Interviewer: The target is the carnitine transport ATP-binding protein OpuCA, with this sequence: MSIVETHNLSFAYAKRQANILDGVSISIQKGEIVGIAGPSGSGKSTLLRLIAGLETPQAGTISILGRIVTGAEAFVPPERRGVGMVFQDYALFPHLTVAKNVEFGLYRLGREERKARMQEMLELVELTGFEKRYPHELSGGQQQRVALARALAPQPVILLMDEPFSNLDAGLKAAIRSDLREILKKSEMTCLFVTHDQQDVDAICDRTIEL

The starting minibinder is: MTLKEKLEKLFFEYMMLWEFYPGLSEEEKKLIQEYSSKIFDVMENEELDEEAIKKLIKLLEEAIEEFKELIEKQKKR

Computed backbone of the complex, before any changes:
Amino acid sequence: MSIVETHNLSFAYAKRQANILDGVSISIQKGEIVGIAGPSGSGKSTLLRLIAGLETPQAGTISILGRIVTGAEAFVPPERRGVGMVFQDYALFPHLTVAKNVEFGLYRLGREERKARMQEMLELVELTGFEKRYPHELSGGQQQRVALARALAPQPVILLMDEPFSNLDAGLKAAIRSDLREILKKSEMTCLFVTHDQQDVDAICDRTIEL
Amino acid sequence: MTLKEKLEKLFFEYMMLWEFYPGLSEEEKKLIQEYSSKIFDVMENEELDEEAIKKLIKLLEEAIEEFKELIEKQKKR
Repeated sequence: MSIVETHNLSFAYAKRQANILDGVSISIQKGEIVGIAGPSGSGKSTLLRLIAGLETPQAGTISILGRIVTGAEAFVPPERRGVGMVFQDYALFPHLTVAKNVEFGLYRLGREERKARMQEMLELVELTGFEKRYPHELSGGQQQRVALARALAPQPVILLMDEPFSNLDAGLKAAIRSDLREILKKSEMTCLFVTHDQQDVDAICDRTIEL
Repeated sequence: MTLKEKLEKLFFEYMMLWEFYPGLSEEEKKLIQEYSSKIFDVMENEELDEEAIKKLIKLLEEAIEEFKELIEKQKKR
């Protein structure tokens, strides 16, 4: 079952410049971890932003769960697309505990439901018992797990990840890549993963698309 | 647009601005952290009724405005 589709997607930041994306069509199946590979400047991050609704293409369509979210006469705002995003430095709130970081996006839930969902996410990422710790009390791998738990907690339709390991030391990346893949598969999360690092692709993704 | 829809949009916008947090000065980071703490305090201590939603909207609008100003200052440095 296809979760995300693009059809002939074309985009340029300025009308005087050549298209960064030119007729791009992709299809992402439920539960897949799909990597977008290519050199810097090839439009990888732009494709994520278009799917998220943060940019508008010159041509083509984007569908999520069979609904056109971007098209000639349709635009669903980003907050209603059901997309989760993970930034490259994890962006944890350093003044908030682990529990509060995971709960932050759960404003729609009542207090008891929010706590229960937070606990479920900590079990998923194997951080049960860390609820009251702060980010500075965590290893880099543990911080990554908290960021992932926060992104998964609202139950997104698809998780969009934009070079999430680019700022981490090389010694940490191998273990974190394996952990990320295991957690995404355990949660059956559909993921579109952008990276310039082939090792990220090889360790995490089910397949790749070259731009 | 309903109050819940506005809250949804503002939460999303606030979370997207967080991408720029690492580039802020330590003083600027503390200001943004204060907003995050106030937003979470409302979520933790209040039922999500109309009054709580209005409080969150006001806090998020202020936080987003401040965050955008700090990001603009960062770009000029």

Designer: All structures and effects on binding here are computed predictions, not measurements.

Interviewer: The first candidate is E19P, in the binder's first helix, where glutamate rests against target F87. Would you expect it to destabilise the complex?

Designer: No, predicted stability stays about the same. Proline still touches F87, so glutamate seems dispensable here. The starting design remains the lead.

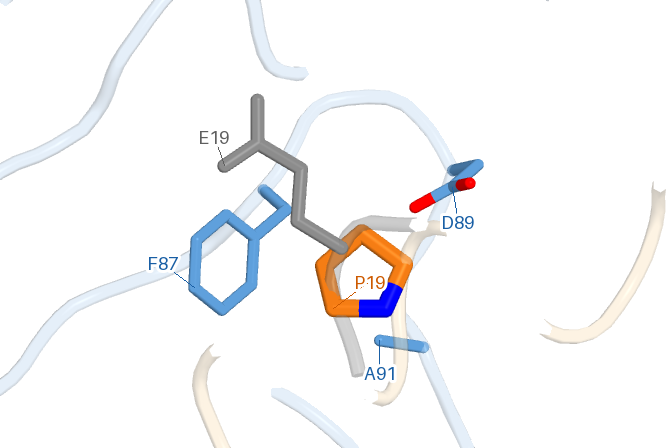
E19P near target F87, D89 and A91, with the old side chain gray, the new one orange and target residues blue. Throughout, dashed lines are the polar contacts of just the one model drawn; the discussion ignores those that don't recur across predictions.

Interviewer: Now E19P comes with S36D, in helix two, where serine touches target F93. How does the pair alter recognition?

Designer: Predicted recognition worsens. D36 hydrogen-bonds to target H95, but binder E44 loses its salt bridge to target K115. Since E19P alone is neutral, aspartate probably suits this aromatic patch poorly.

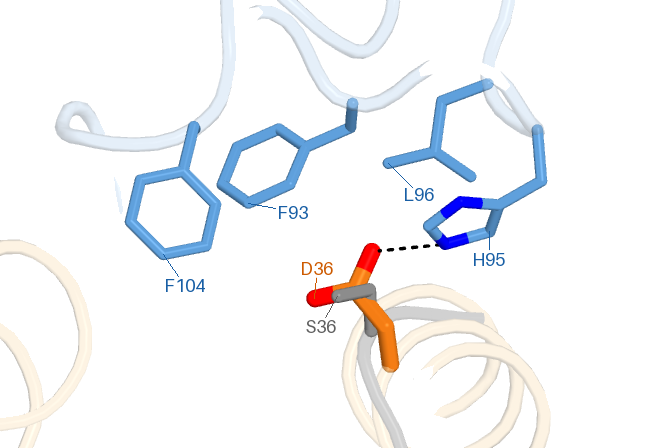
S36D beside target F93, H95, L96 and F104.

Interviewer: I39A changes a helix-two isoleucine lying against target F104. Stronger or weaker binder?

Designer: Weaker, in the prediction. Alanine doesn't reach F104, and binder M43 loses that ring too. Isoleucine's nonpolar bulk likely holds this cluster together.

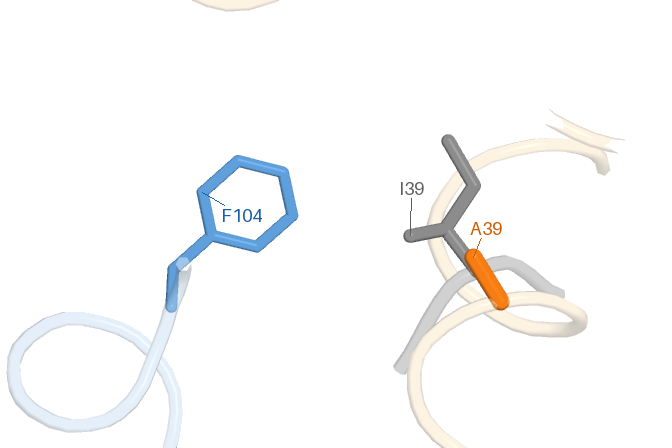
I39A beside target F104.

Interviewer: Binder M16, in helix one, nestles against target L54, M85 and F87. Does M16D weaken or strengthen binding?

Designer: It's predicted to weaken it. All three contacts disappear, probably because short, charged aspartate cannot cover a greasy surface.

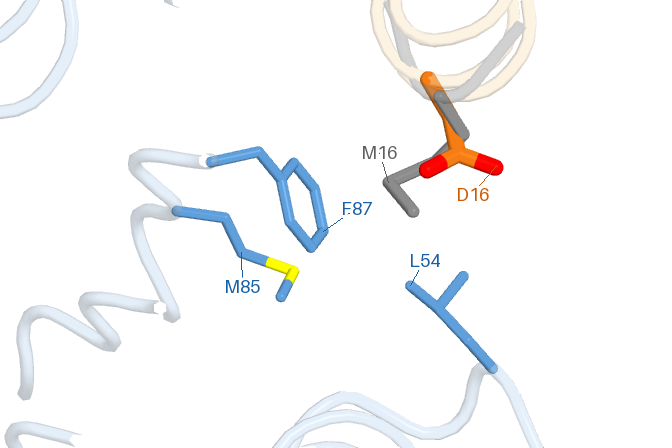
M16D near target L54, M85 and F87.

Interviewer: P22A replaces a helix-one proline that just grazes target D89. Would dropping this candidate mean missing a better binder?

Designer: Yes, it's predicted to bind better and becomes the current lead. Alanine also only grazes D89, while binder E8 picks up target Y107. The contacts explain little; perhaps removing proline relaxes the helix.

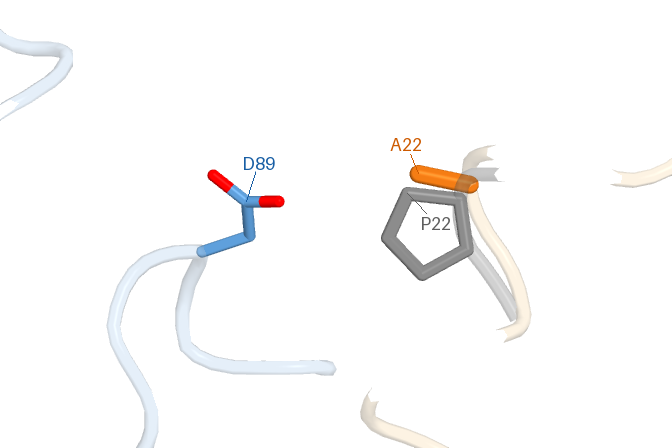
P22A near target D89.

Interviewer: Back to binder E19, against target F87. Does the E19W variant hold on more tightly?

Designer: Seemingly not; its modelled grip loosens greatly. Tryptophan adds target M85, but binder F12 loses target L54, and binder E44 its salt bridge to target R114. The large ring may nudge the binder out of position.

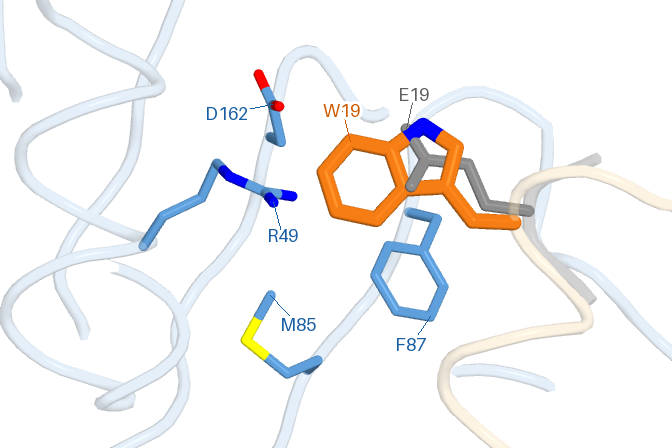
E19W among target R49, M85, F87 and D162.

Interviewer: Binder E8, in helix one, forms salt bridges with target R80 and R108 and touches Y107. Would E8L destabilise the complex?

Designer: Yes, it's predicted to. Leucine touches target E79, Y107 and R108 but makes no polar bonds, and probably sits poorly among so many charges.

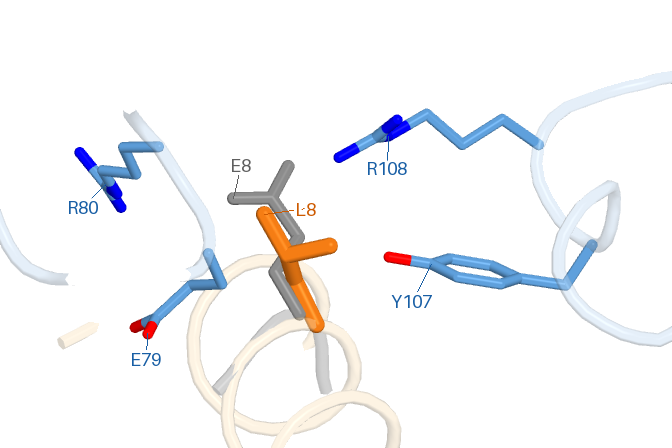
E8L among target E79, R80, Y107 and R108.

Interviewer: Next come K4E and F40Y. Binder K4, in helix one, has no lasting contact; F40, in helix two, meets target K100, E103 and F104. What happens to recognition?

Designer: Predicted recognition improves, making this the current lead. E4 brushes target R108, Y40 hydrogen-bonds to target E103 and K115, and binder E19 gains a salt bridge to target R49. Tyrosine's hydroxyl plausibly suits this charged rim, but either mutation could be responsible.

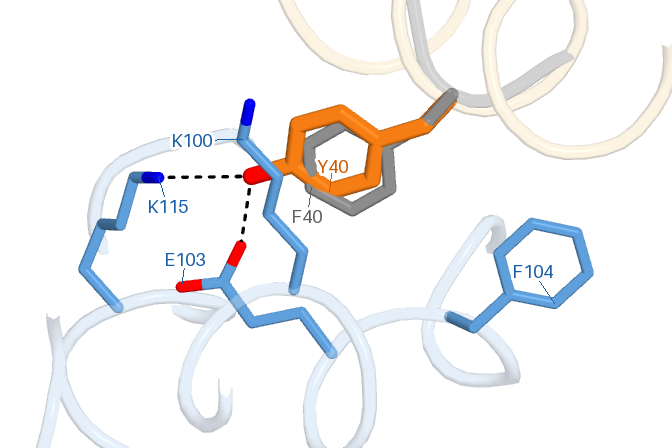
F40Y among target K100, E103, F104 and K115.

Interviewer: E8R reverses the charge of the glutamate paired with target R80 and R108. Would you call that stronger or weaker?

Designer: Neither; predicted binding is comparable, so the lead stands. Arginine loses both bridges and sits near R108's like charge, but hydrogen-bonds to target E79's backbone. Considering leucine's result, polarity may matter more here than a particular charge.

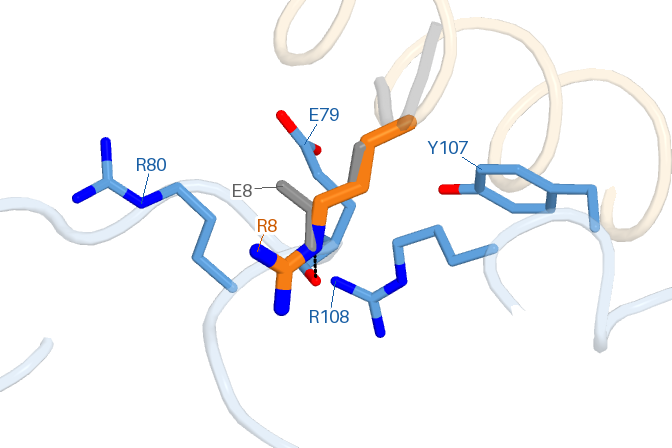
E8R among target E79, R80, Y107 and R108.

Interviewer: In helix one, E5 packs and pairs with target R80, and L7 touches target Y107. Do E5D and L7Y together weaken or strengthen binding?

Designer: They weaken predicted binding. D5 keeps the salt bridge and Y7 hydrogen-bonds to Y107's backbone, but binder E8 loses target E79 and binder M15 loses target R150. The helix may shift, though this candidate can't say which mutation does it.

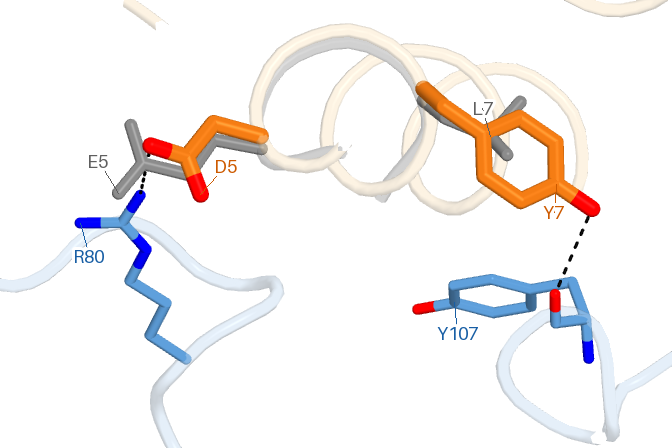
L7Y and E5D near target Y107 and R80.

Interviewer: Consider E4R with E44M. Binder E4 skims target R108; E44, in helix two, bridges to target R111, R114 and K115. Would skipping this pair cost us a better binder?

Designer: No, predicted binding declines. R4 makes no lasting contact, and M44 trades those salt bridges for packing against target E103, F104 and R114. Both mutations remove acids near positive target residues, so either could hurt.

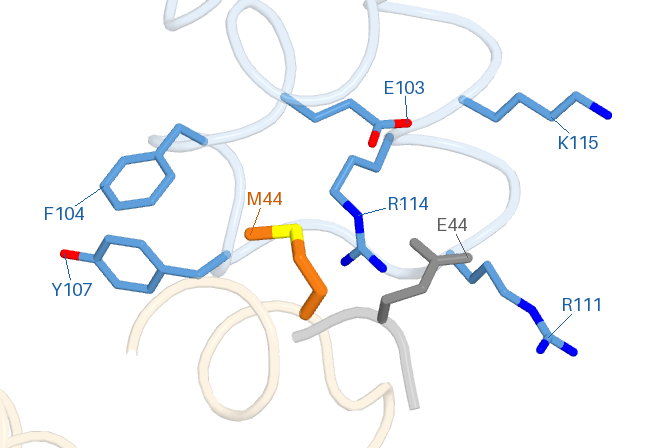
E44M among target E103, F104, R111, R114 and K115.

Interviewer: Binder E19 now contacts target R49 and F87, and Y40 hydrogen-bonds to target E103 and K115. With E19P and Y40F, is the hold tighter?

Designer: Apparently not; the predicted hold loosens. Proline touches target F87 and A91, but the R49 bridge and both hydrogen bonds go. E19P's earlier neutrality points toward the missing hydroxyl, although that lead had no R49 bridge to lose.

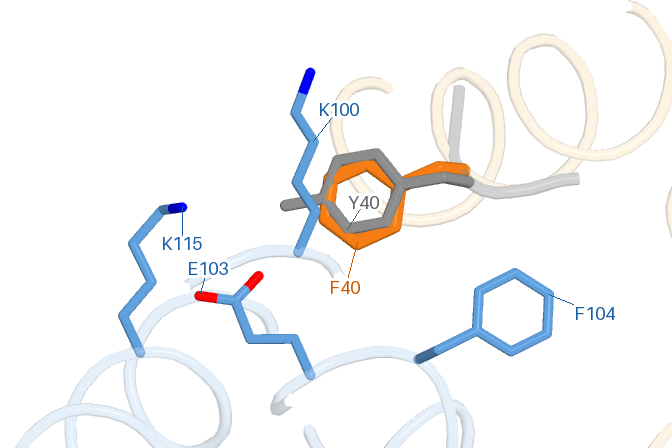
Y40F among target K100, E103, F104 and K115.

Interviewer: A63G lies in helix three, where alanine doesn't contact the target. Would you expect a less stable complex?

Designer: No, stability likely stays the same, and the lead is unchanged. Glycine makes no contact either. Elsewhere, binder S36 gains a hydrogen bond to target H95 while binder E19 loses target R49.

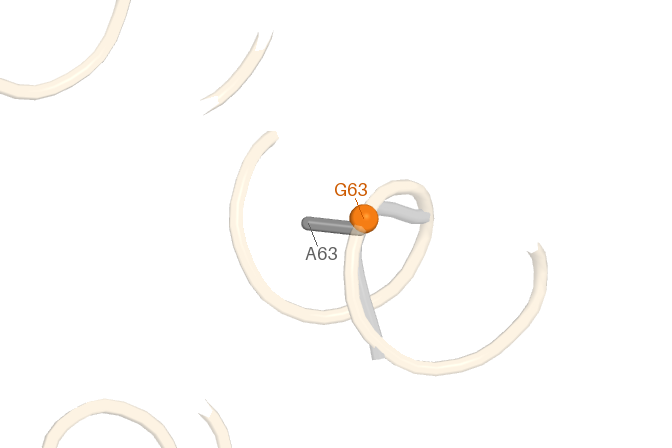
A63G, with no target residue close enough to draw.

Interviewer: How does E5D alone, shortening the glutamate against target R80, alter recognition?

Designer: Predicted recognition is essentially unchanged, and we keep E5. Aspartate loses the packing but retains the salt bridge, which seems sufficient. That makes L7Y the likelier cause of the earlier pair's decline.

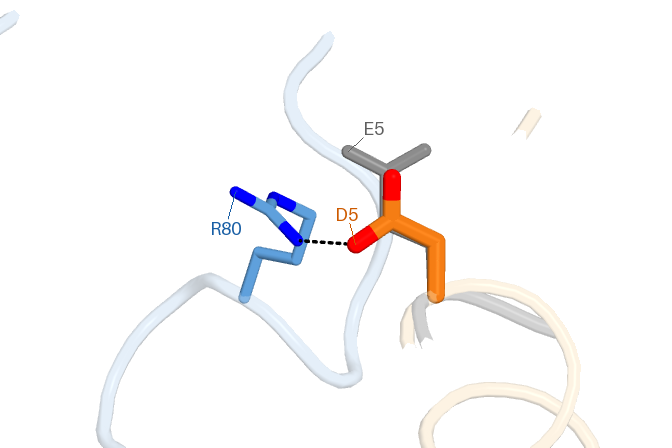
E5D beside target R80.

Interviewer: I39K again replaces the isoleucine against target F104. Is the result stronger or weaker?

Designer: Far weaker, as predicted. Lysine touches F104 and hydrogen-bonds to its backbone, but binder M15, W18 and Y40 lose contacts with target R150, P94 and K115, respectively. Burying a charge in this nonpolar cluster is probably costly.

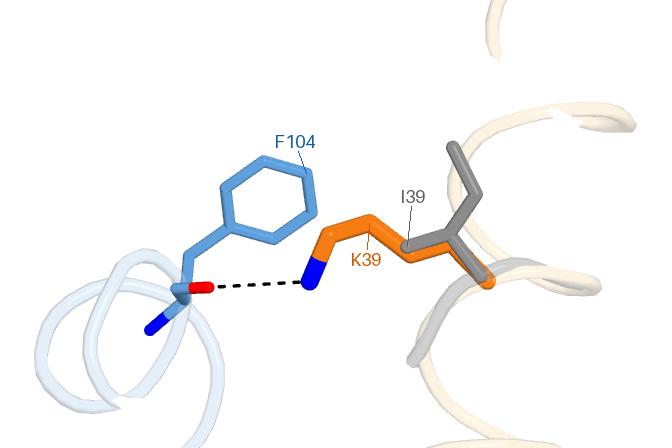
I39K beside target F104.

Interviewer: E19Q removes the charge from the glutamate contacting target R49 and F87. Does binding weaken or strengthen?

Designer: Neither; the prediction is steady, and E19 stays. Glutamine keeps F87 without the salt bridge, suggesting that bridge contributes little.

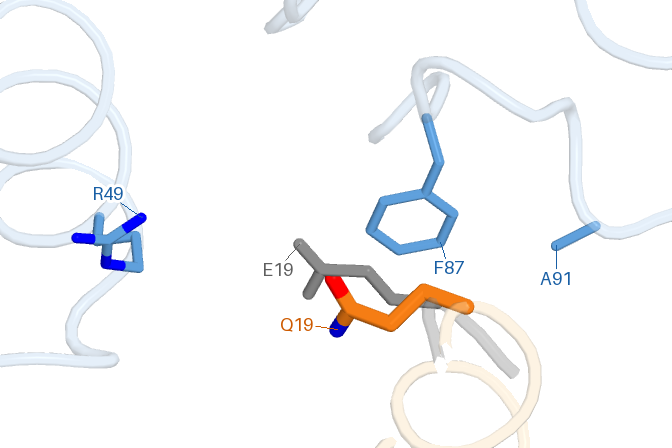
E19Q near target R49, F87 and A91.

Interviewer: F11W changes a helix-one ring lying against target F104 and Y107. Would leaving it out mean missing a better binder?

Designer: Yes, predicted binding improves, and it becomes the current lead. Tryptophan keeps both contacts and hydrogen-bonds to F104's backbone. Its ring NH likely adds a polar anchor without sacrificing aromatic packing.

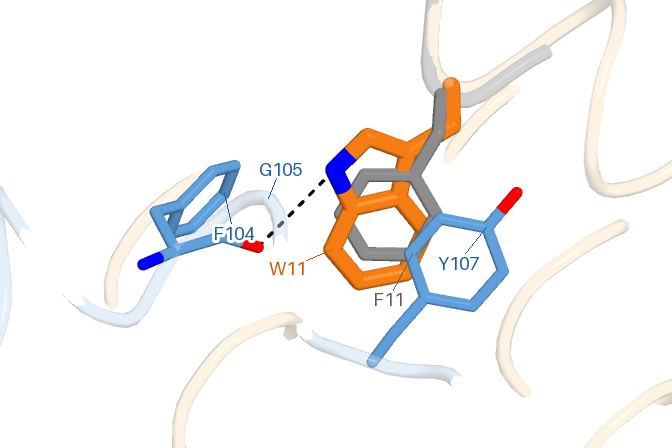
F11W beside target F104, G105 and Y107.

Interviewer: Binder S36 now only brushes target F93, H95 and F104. Does S36V grip more tightly?

Designer: Seemingly not; the computed grip loosens. Valine packs against all three and target L96, but binder W11 loses its hydrogen bond, Y14 loses target F104, and M15 loses target R150. As with aspartate, something larger than serine may crowd this spot.

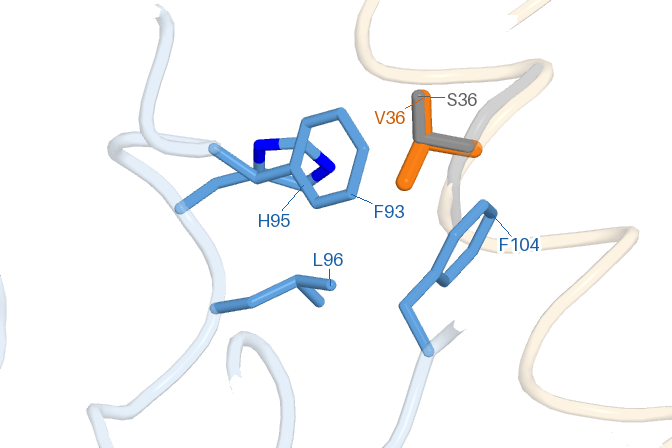
S36V among target F93, H95, L96 and F104.

Interviewer: Which design comes out best overall?

Designer: The one carrying K4E, F11W, P22A and F40Y. It has a confidently modelled interface and is predicted to bind far better than the start: MTLEEKLEKLWFEYMMLWEFYAGLSEEEKKLIQEYSSKIYDVMENEELDEEAIKKLIKLLEEAIEEFKELIEKQKKR

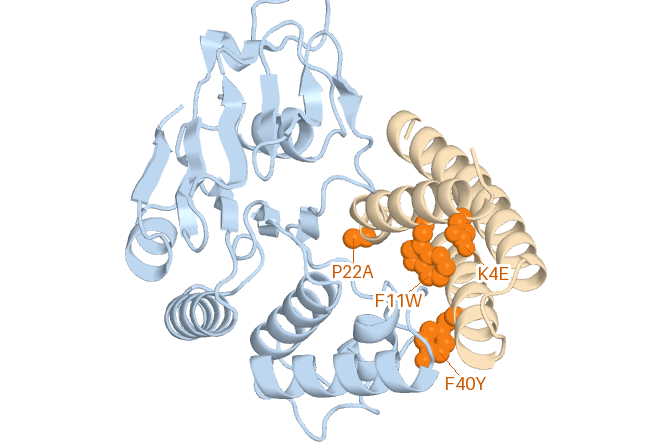
The final complex, with the target pale blue, the binder pale orange and changed side chains as orange spheres.

Interviewer: What does this target want from a binder?

Designer: The predictions favor nonpolar cover for target F93, F104 and Y107, supplied by binder L7, W11, Y14, M15, W18, I39 and M43. Binder F12 and M16 cover the neighbouring patch around target L54, M85 and F87. Rings that also hydrogen-bond look useful: tryptophan at binder position 11 and probably tyrosine at 40.

At the charged edges, they favor a polar residue at binder position 8 and probably glutamate at 44, facing target R111, R114 and K115. Either acid serves at 5. Alanine is preferred to proline at 22, and 36 is best left as serine.

They disfavor shrinking or charging positions 16 and 39, tryptophan at the otherwise tolerant 19, and probably tyrosine at 7. Extra contacts at one position often fail to pay when others are lost across the interface.